# A nanobody against the helices of tubulin-specific chaperone A

The target is tubulin-specific chaperone A from Debaryomycetaceae: MGPSPLQIKVNALKRLIKEEKLSKQEVAEQEQHINQMKANNADEYELKKQIQVLEESQRMVPEVTKKVAEYRQALKEFLDSYKGDEDVTEAKELL

The starting binder is a 113-residue nanobody: DVQLQASGGGSVQAGGSLRLSCVASQNISDFDSMGWYRQVPGSQRERVALILGDLALYAGSVEGRFTISRDNAKNSIYLQMNNLKPEDSAVYYCRAAKREIYWGQGTQVTVSS

A model of the two together, with the target as the first chain:
Amino acid sequence: MGPSPLQIKVNALKRLIKEEKLSKQEVAEQEQHINQMKANNADEYELKKQIQVLEESQRMVPEVTKKVAEYRQALKEFLDSYKGDEDVTEAKELL
Amino acid sequence: DVQLQASGGGSVQAGGSLRLSCVASQNISDFDSMGWYRQVPGSQRERVALILGDLALYAGSVEGRFTISRDNAKNSIYLQMNNLKPEDSAVYYCRAAKREIYWGQGTQVTVSS
């Protein structure tokens, strides 16, 4: 028996929230790495490459955050009309 | 412990295509996300593509050219890379996230002009 419609939505949102956290952590780690490179007078070519990596990571964060918001809203709408007997505690905690 | 085995790298002319594969030692439906990162010497790994359930996300530099996919029956994810460019040259790593983040061994992709 596959997951219920409620469980599908809860699991999808949990995955996105976790990925949002990981994406923000990647940006923070890359910022720290760049600061260390600058403090160590890193080669300008190497610094430029790392800045390009940071910029790509930074662009990804708002895309994930937007998806989190979309899926959170979808879960909220699902719960507003939900008539089943499954435990909704975890779903409500994600809102 | 989770093992990820990446393969499918190689050398190709600009404009060409490659398909990367990553096989996991356990059921990939158990992971929260899987994806592909790439790394050039002197830089940290950068995210290329990510798959979360049925949702795929891409770095802007590869959007429209790369496609990530999943085959649960084979415990595998794939990266179809089309219209390859010299700047796509890198070591490509498979990543899976559960409680921990797991990395595969890299597979080299080299695109010559």

The site is a helical surface where the target's basic R15 and K18 lie near its acidic E19 and E26, with L16, L22, M60 and V64 offering hydrophobic contact. The nanobody meets it with all three CDRs and part of the framework. Numbering is sequential along each chain rather than by an antibody scheme.

Nothing here is measured: all structures and effects on binding are predicted. Each candidate makes swaps in the binder and is compared with the baseline, the best design up to that point.

## CDR1 and CDR2 around the target's R15

For the candidate with F31I and L52V, predicted binding grows stronger. Position 31, in CDR1, only grazes the target's R15 with either residue. In CDR2, the shorter V52 keeps leucine's packing on the target's R15 and L16 but gives up E19. Meanwhile the binder's D32 gains packing and a salt bridge with R15, and its S29 backbone hydrogen-bonds to the same arginine. Both swaps enter the baseline.

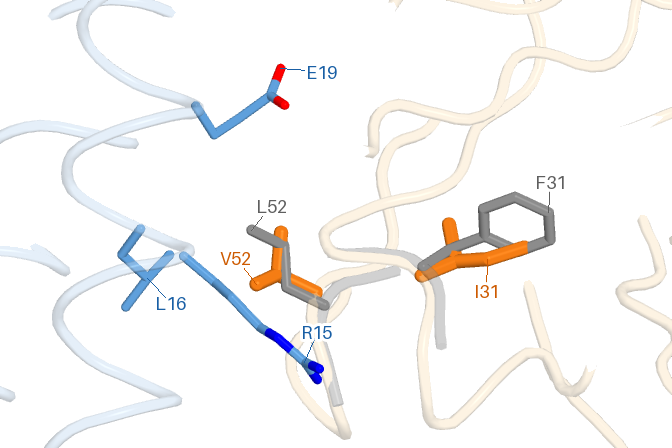
L52V and F31I near R15, L16 and E19, with old side chains in gray, new ones in orange and target residues in blue. Dashes in these pictures mark polar contacts in a single prediction; the description keeps to bonds found in a majority of the models.

Introduce I31H, D32E, L55V and Y58F, and what you get is a steep decline in predicted binding. H31 picks up the target's N11, V55 adds Y71 to leucine's contacts with L16 and K67, and position 58 stays peripheral. E32, however, loses the aspartate's salt bridges to the target's R15 and K18, and the binder's S29 hydrogen bond goes too. The longer acid is a plausible culprit, though it is not tested alone. The baseline stands.

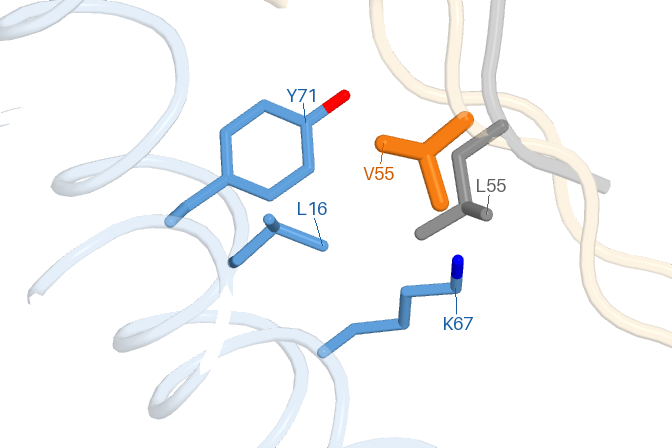
L55V beside the target's L16, K67 and Y71.

What is modeled next is V52L, and it appears to impair binding severely. Leucine regains the target's E19, but the binder's S29 and D32 lose their hold on R15. This reversion isolates position 52: with I31 present, valine is what permits those CDR1 contacts, perhaps by leaving the arginine room to reach them. V52 stays.

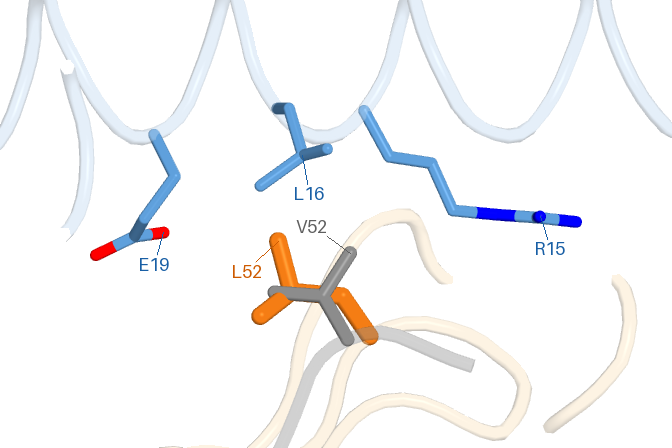
V52L against the target's R15, L16 and E19.

## The M60–V64 patch and the L22 edge

With L57F, the predicted strength of binding rises. Leucine at this CDR2 position reaches the target's V64 and K67, while the ring also covers L16, M60 and E63. A broad, flat side chain seems well suited to bridging the nonpolar surfaces of neighboring helices. The binder's V52 now packs on the target's E19, and its S43 replaces Q44 as the partner of the target's Q50. F57 is carried forward.

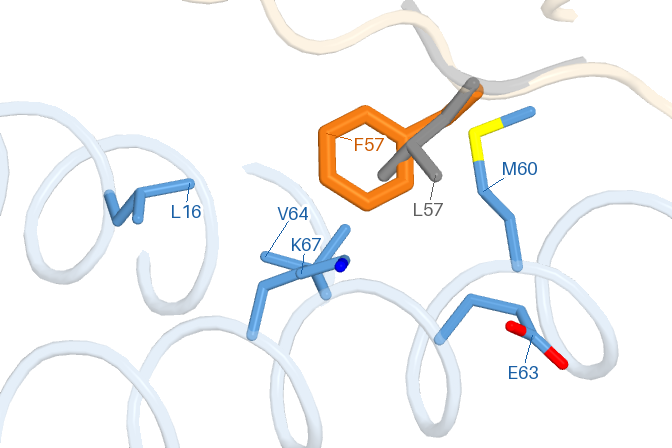
L57F among the target's L16, M60, E63, V64 and K67.

Make the CDR3 swaps A97L and I101V, and the prediction shows essentially no shift in binding. Alanine only brushes the target's L22, whereas L97 packs on both L22 and K18, and V101 keeps isoleucine's contact with L22. The added packing brings no evident return, so the baseline is unchanged.

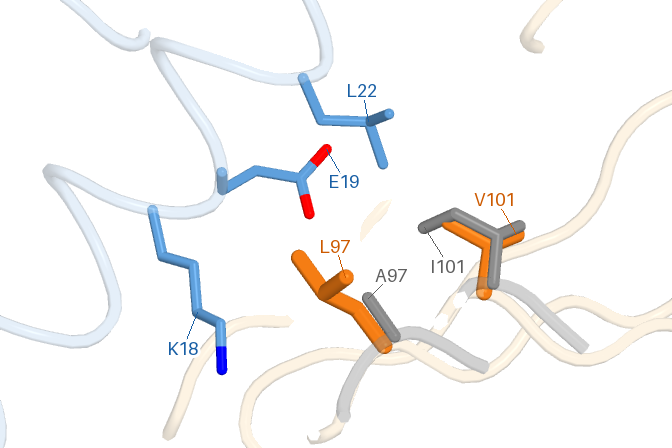
A97L and I101V near the target's K18, E19 and L22.

Modeling F57V with I101W suggests a severe loss of binding. The complex has no reliable arrangement, so there are no new contacts to read. Valine is probably too short to span the patch F57 covers, and tryptophan may crowd the target's L22. Either could be responsible, and neither is kept.

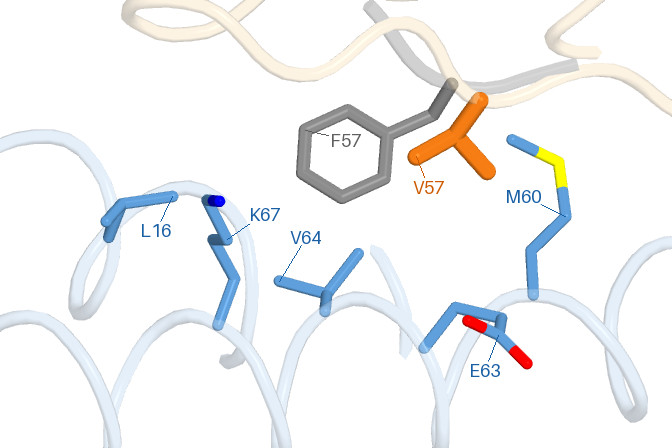
F57V with the target's L16, M60, E63, V64 and K67.

For the candidate carrying D30Q, I31V, L50P and K98I, predicted binding weakens. Positions 30 and 31 remain at the fringe of the target's R15, and I98 keeps the backbone hydrogen bond to K18. P50 retains the target's M60 but loses E19, and the hydrogen bonds from the binder's S29 and R47 to R15 and S23 disappear. Proline may distort the strand leading into CDR2, but the blame cannot be apportioned. The set is dropped.

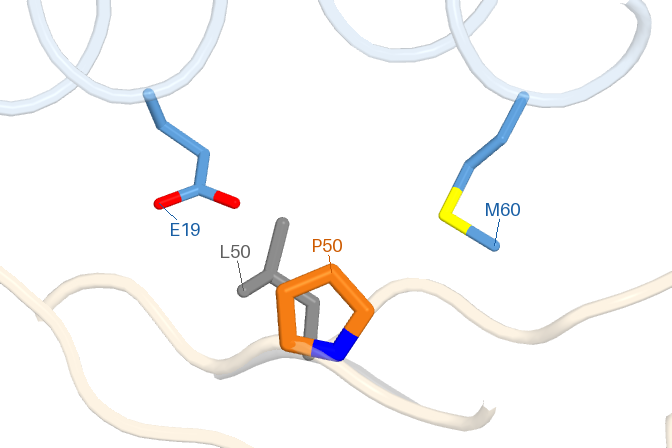
L50P beside the target's E19 and M60.

Put in F57I and the computed result is a decline in binding. Of the ring's broad footprint on the target, isoleucine keeps only V64. New contacts from the binder's Q44 and A59 do not make up for it. Hydrophobicity alone is apparently insufficient here, and reach and shape matter too. The baseline retains F57.

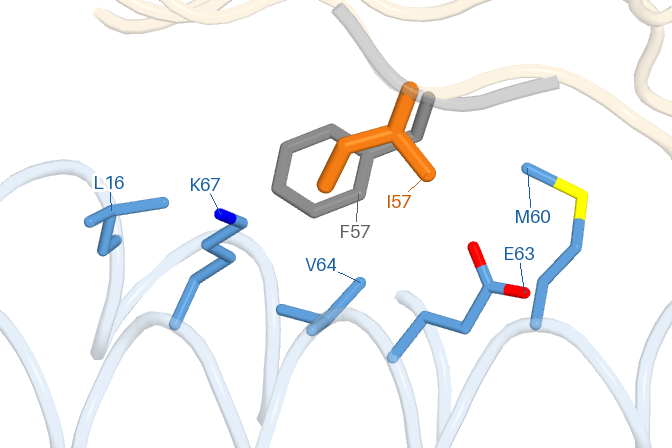
F57I facing the target's L16, M60, E63, V64 and K67.

Next door, Y58L appears in the model to leave binding about where it was. Both tyrosine and leucine merely skim the target's M60, which fits a position with little role at the interface. The binder's E63 comes close to the target's own E63, a pairing of like charges with no apparent net cost. Y58 remains.

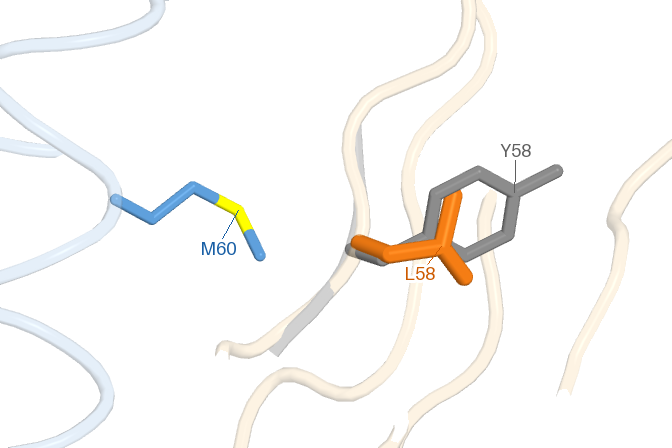
Y58L near the target's M60.

## The charged cluster at R15, K18 and E19

With S29T, D32G, A59T and R95N together, predicted binding falls sharply. No dependable pose emerges. In the baseline, the binder's S29 bonds to the target's R15 and A59 is marginal, while D32 pairs with R15 and K18, and R95 with E19 and E26. Removing both charges is the likeliest cause, though that is an inference. Nothing is carried forward.

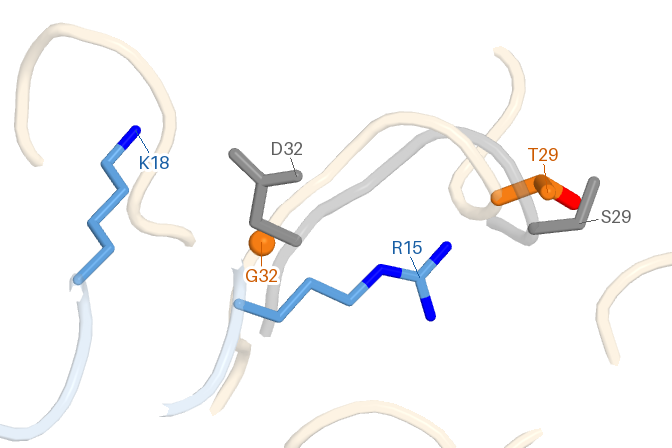
D32G and S29T by the target's R15 and K18.

Introduce D32L alone and you get a large drop in predicted binding. Leucine still packs on the target's R15 and K18 but cannot form salt bridges, and the binder's I101 also slips off L22. Since the local packing survives, the carboxylate looks like the valuable part of D32, which stays.

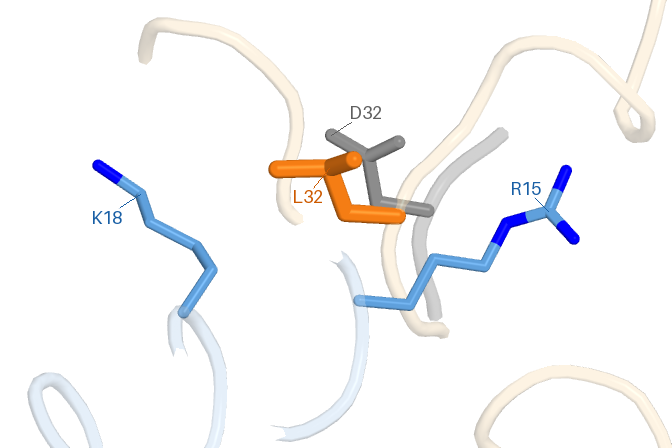
D32L against the target's R15 and K18.

The next model combines S33R, F57W, Y58R and K98H, and binding appears badly impaired. The nanobody cannot be placed with confidence. Arginine replaces a small serine that hydrogen-bonds to the target's E19, and tryptophan may overfill the space F57 occupies. Positions 58 and 98 have accepted other residues without losing the pose, but no swap is isolated here. The baseline holds.

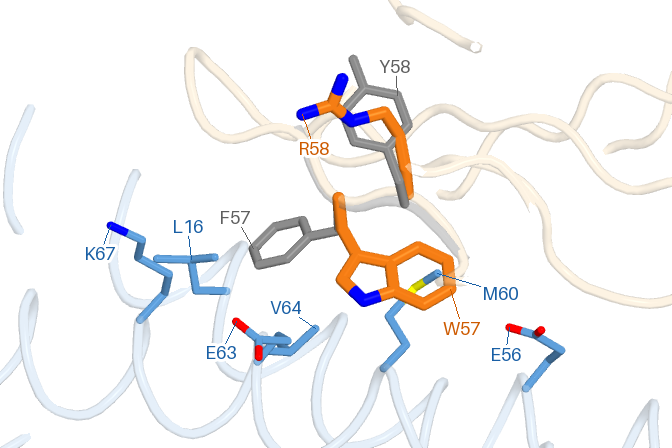
F57W and Y58R, with the variant laid onto the earlier design's pose, near the target's L16, E56, M60, E63, V64 and K67.

For the S29K candidate, the predicted strength of binding persists, roughly unchanged. The hydrogen bond to the target's R15 comes from the binder's backbone, so lysine makes it just as serine does and adds nothing further. S29 is retained.

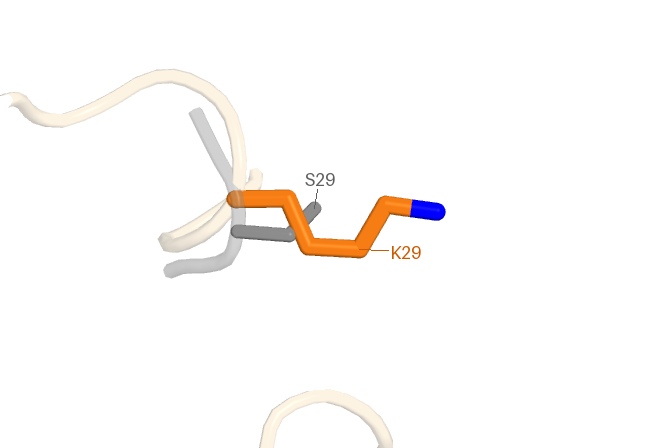
S29K, with no target residue close enough to be drawn.

Swap in V52D and what follows is a steep decline in predicted binding. The aspartate still packs on the target's R15 and L16 and even forms a salt bridge with R15. But it loses E19, and the binder's D32 salt bridge and S29 hydrogen bond to R15 vanish. The new acid may compete with CDR1 for the arginine while sitting uncomfortably near L16 and the acidic E19. V52 stays.

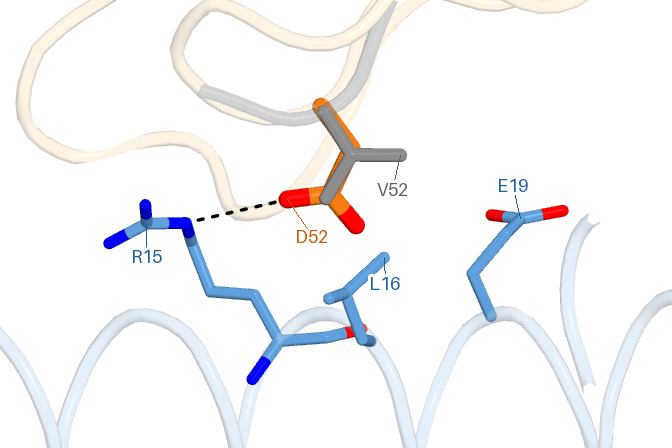
V52D among the target's R15, L16 and E19.

## CDR2 and CDR3 across the helical face

What is modeled here is L50I, L55V, A97L and I101V, and the set appears to enhance binding. I50 keeps the target's E19 and releases M60, while V55 keeps K67 and Y71 and releases L16. L97 again packs on the target's K18 and L22, and V101 holds L22. The binder's Q44 regains its backbone bond to Q50, and R47 loses its bond to S23.

The CDR3 pair was neutral by itself, so the gain presumably needs one or both CDR2 swaps, alone or in concert with it. The contacts do not show why. All four join the baseline.

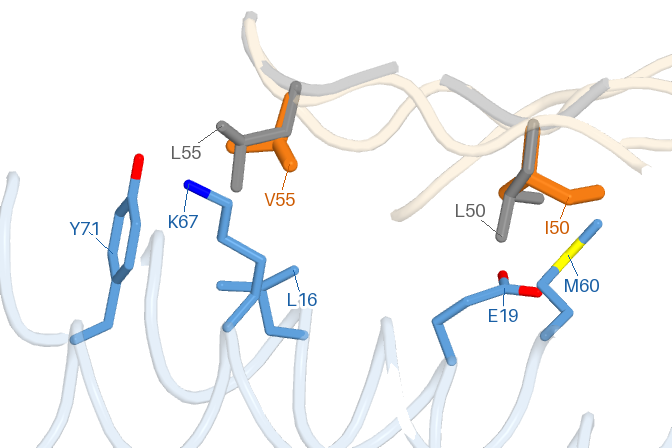
L55V and L50I with the target's L16, E19, M60, K67 and Y71.

For V52D on this new baseline, predicted binding shrinks drastically. This time there is no credible pose at all. Valine's packing on the target's R15, L16 and E19 has now proved a poor place for an acid in two backgrounds, and the swap is set aside.

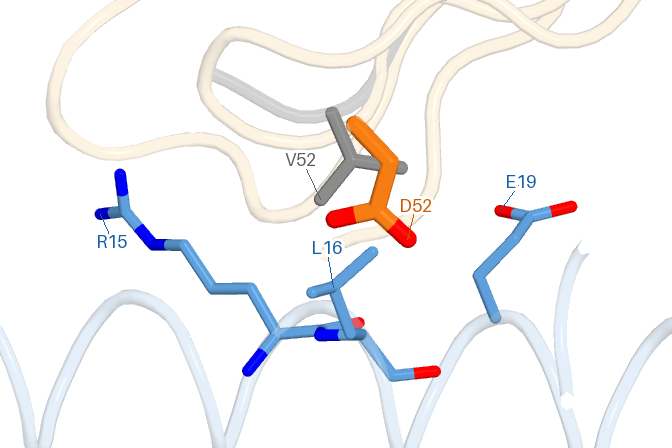
V52D, with the variant laid onto the earlier design's pose, beside the target's R15, L16 and E19.

Introduce F57L and L97G, and the prediction is a large decline in binding. L57 retreats to the target's V64 and K67, and G97 makes no lasting contact where leucine covered K18 and L22. Gains elsewhere, including a salt bridge from the binder's R95 to the target's E26, do not compensate. Leucine was already weaker than phenylalanine at 57, and glycine may add to the cost by loosening CDR3. Neither is adopted.

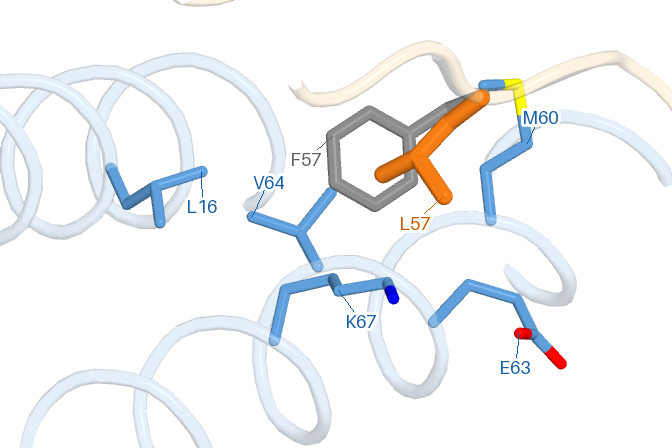
F57L over the target's L16, M60, E63, V64 and K67.

In the model with S29Q, D32E, S33H and R95D, binding appears greatly impaired. H33 keeps the hydrogen bond to the target's E19 and adds packing, but Q29 loses the backbone bond to R15, and E32 packs on R15 without any salt bridge. D95 gives up arginine's pairing with the target's E19, plausibly repelled by it, and the binder's Y37 loses E26. Much of the polar network goes at once, and the baseline stands.

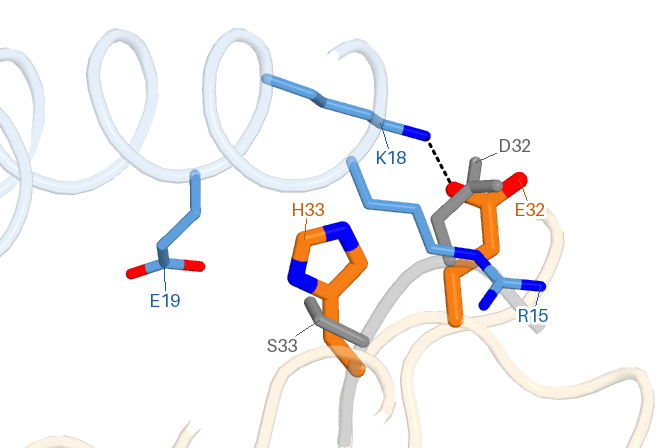
D32E and S33H near the target's R15, K18 and E19.

With I50N and Y58P, predicted binding holds about level. N50 trades the target's E19 for M60, and P58 loses tyrosine's faint touch on M60. The binder's R47 leaves the target's S23 and E26 and bonds to the backbone of E56, while its Q44 and E46 pick up Q30 and E56. The framework seems able to exchange one set of contacts for another. The baseline is kept.

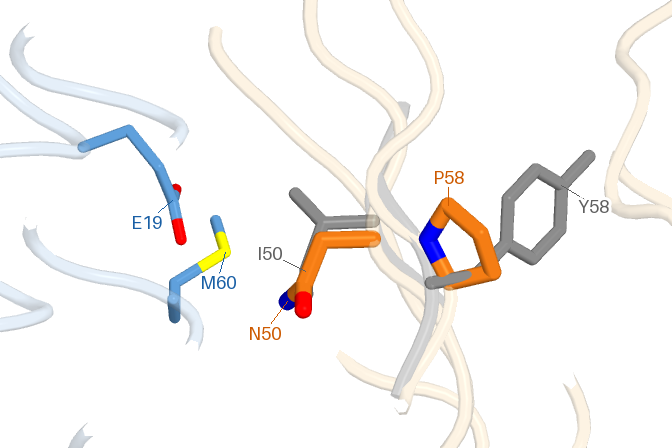
I50N and Y58P by the target's E19 and M60.

## The whole interface

The best design carries F31I, L50I, L52V, L55V, L57F, A97L and I101V. It is predicted to bind far better than the starting nanobody, with a confidently modeled interface.

Its sequence is: DVQLQASGGGSVQAGGSLRLSCVASQNISDIDSMGWYRQVPGSQRERVAIIVGDVAFYAGSVEGRFTISRDNAKNSIYLQMNNLKPEDSAVYYCRALKREVYWGQGTQVTVSS

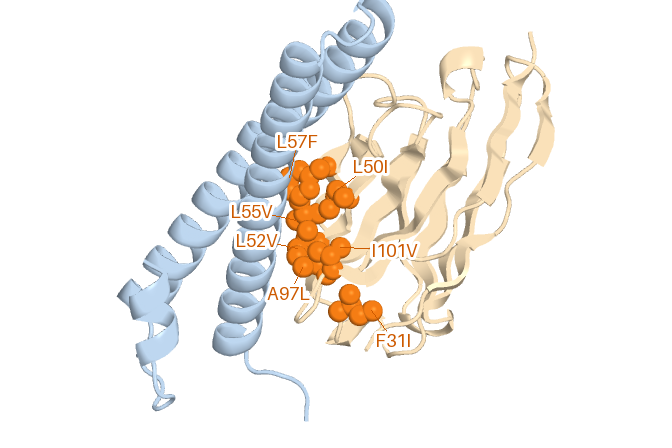
The final complex, with the target in pale blue, the binder in pale orange and side chains that differ from the start as orange spheres.

The predictions favor a binder that answers the target's charges and covers its hydrophobic patch. The clearest preferences are aspartate at binder position 32 to pair with the target's R15 and K18, a compact valine at 52 that preserves CDR1's hold on R15, and phenylalanine at 57 spanning the target's L16, M60 and V64. The binder's S33, R47 and R95 meet the target's E19, and Y37 and R47 meet E26, although their individual worth is untested. I50, V55, L97 and V101 are favored only as a group. Positions 29 and 58 tolerate some change, with no gain seen.

The models argue against removing the charge at 32, placing leucine or an acid at 52, and using a smaller aliphatic residue at 57. With less certainty, because these swaps come only in combination, they also discourage glutamate at 32 and loss of the arginine at 95. On this surface, a new contact is not expected to help if it displaces those that CDR1 makes with the target's R15.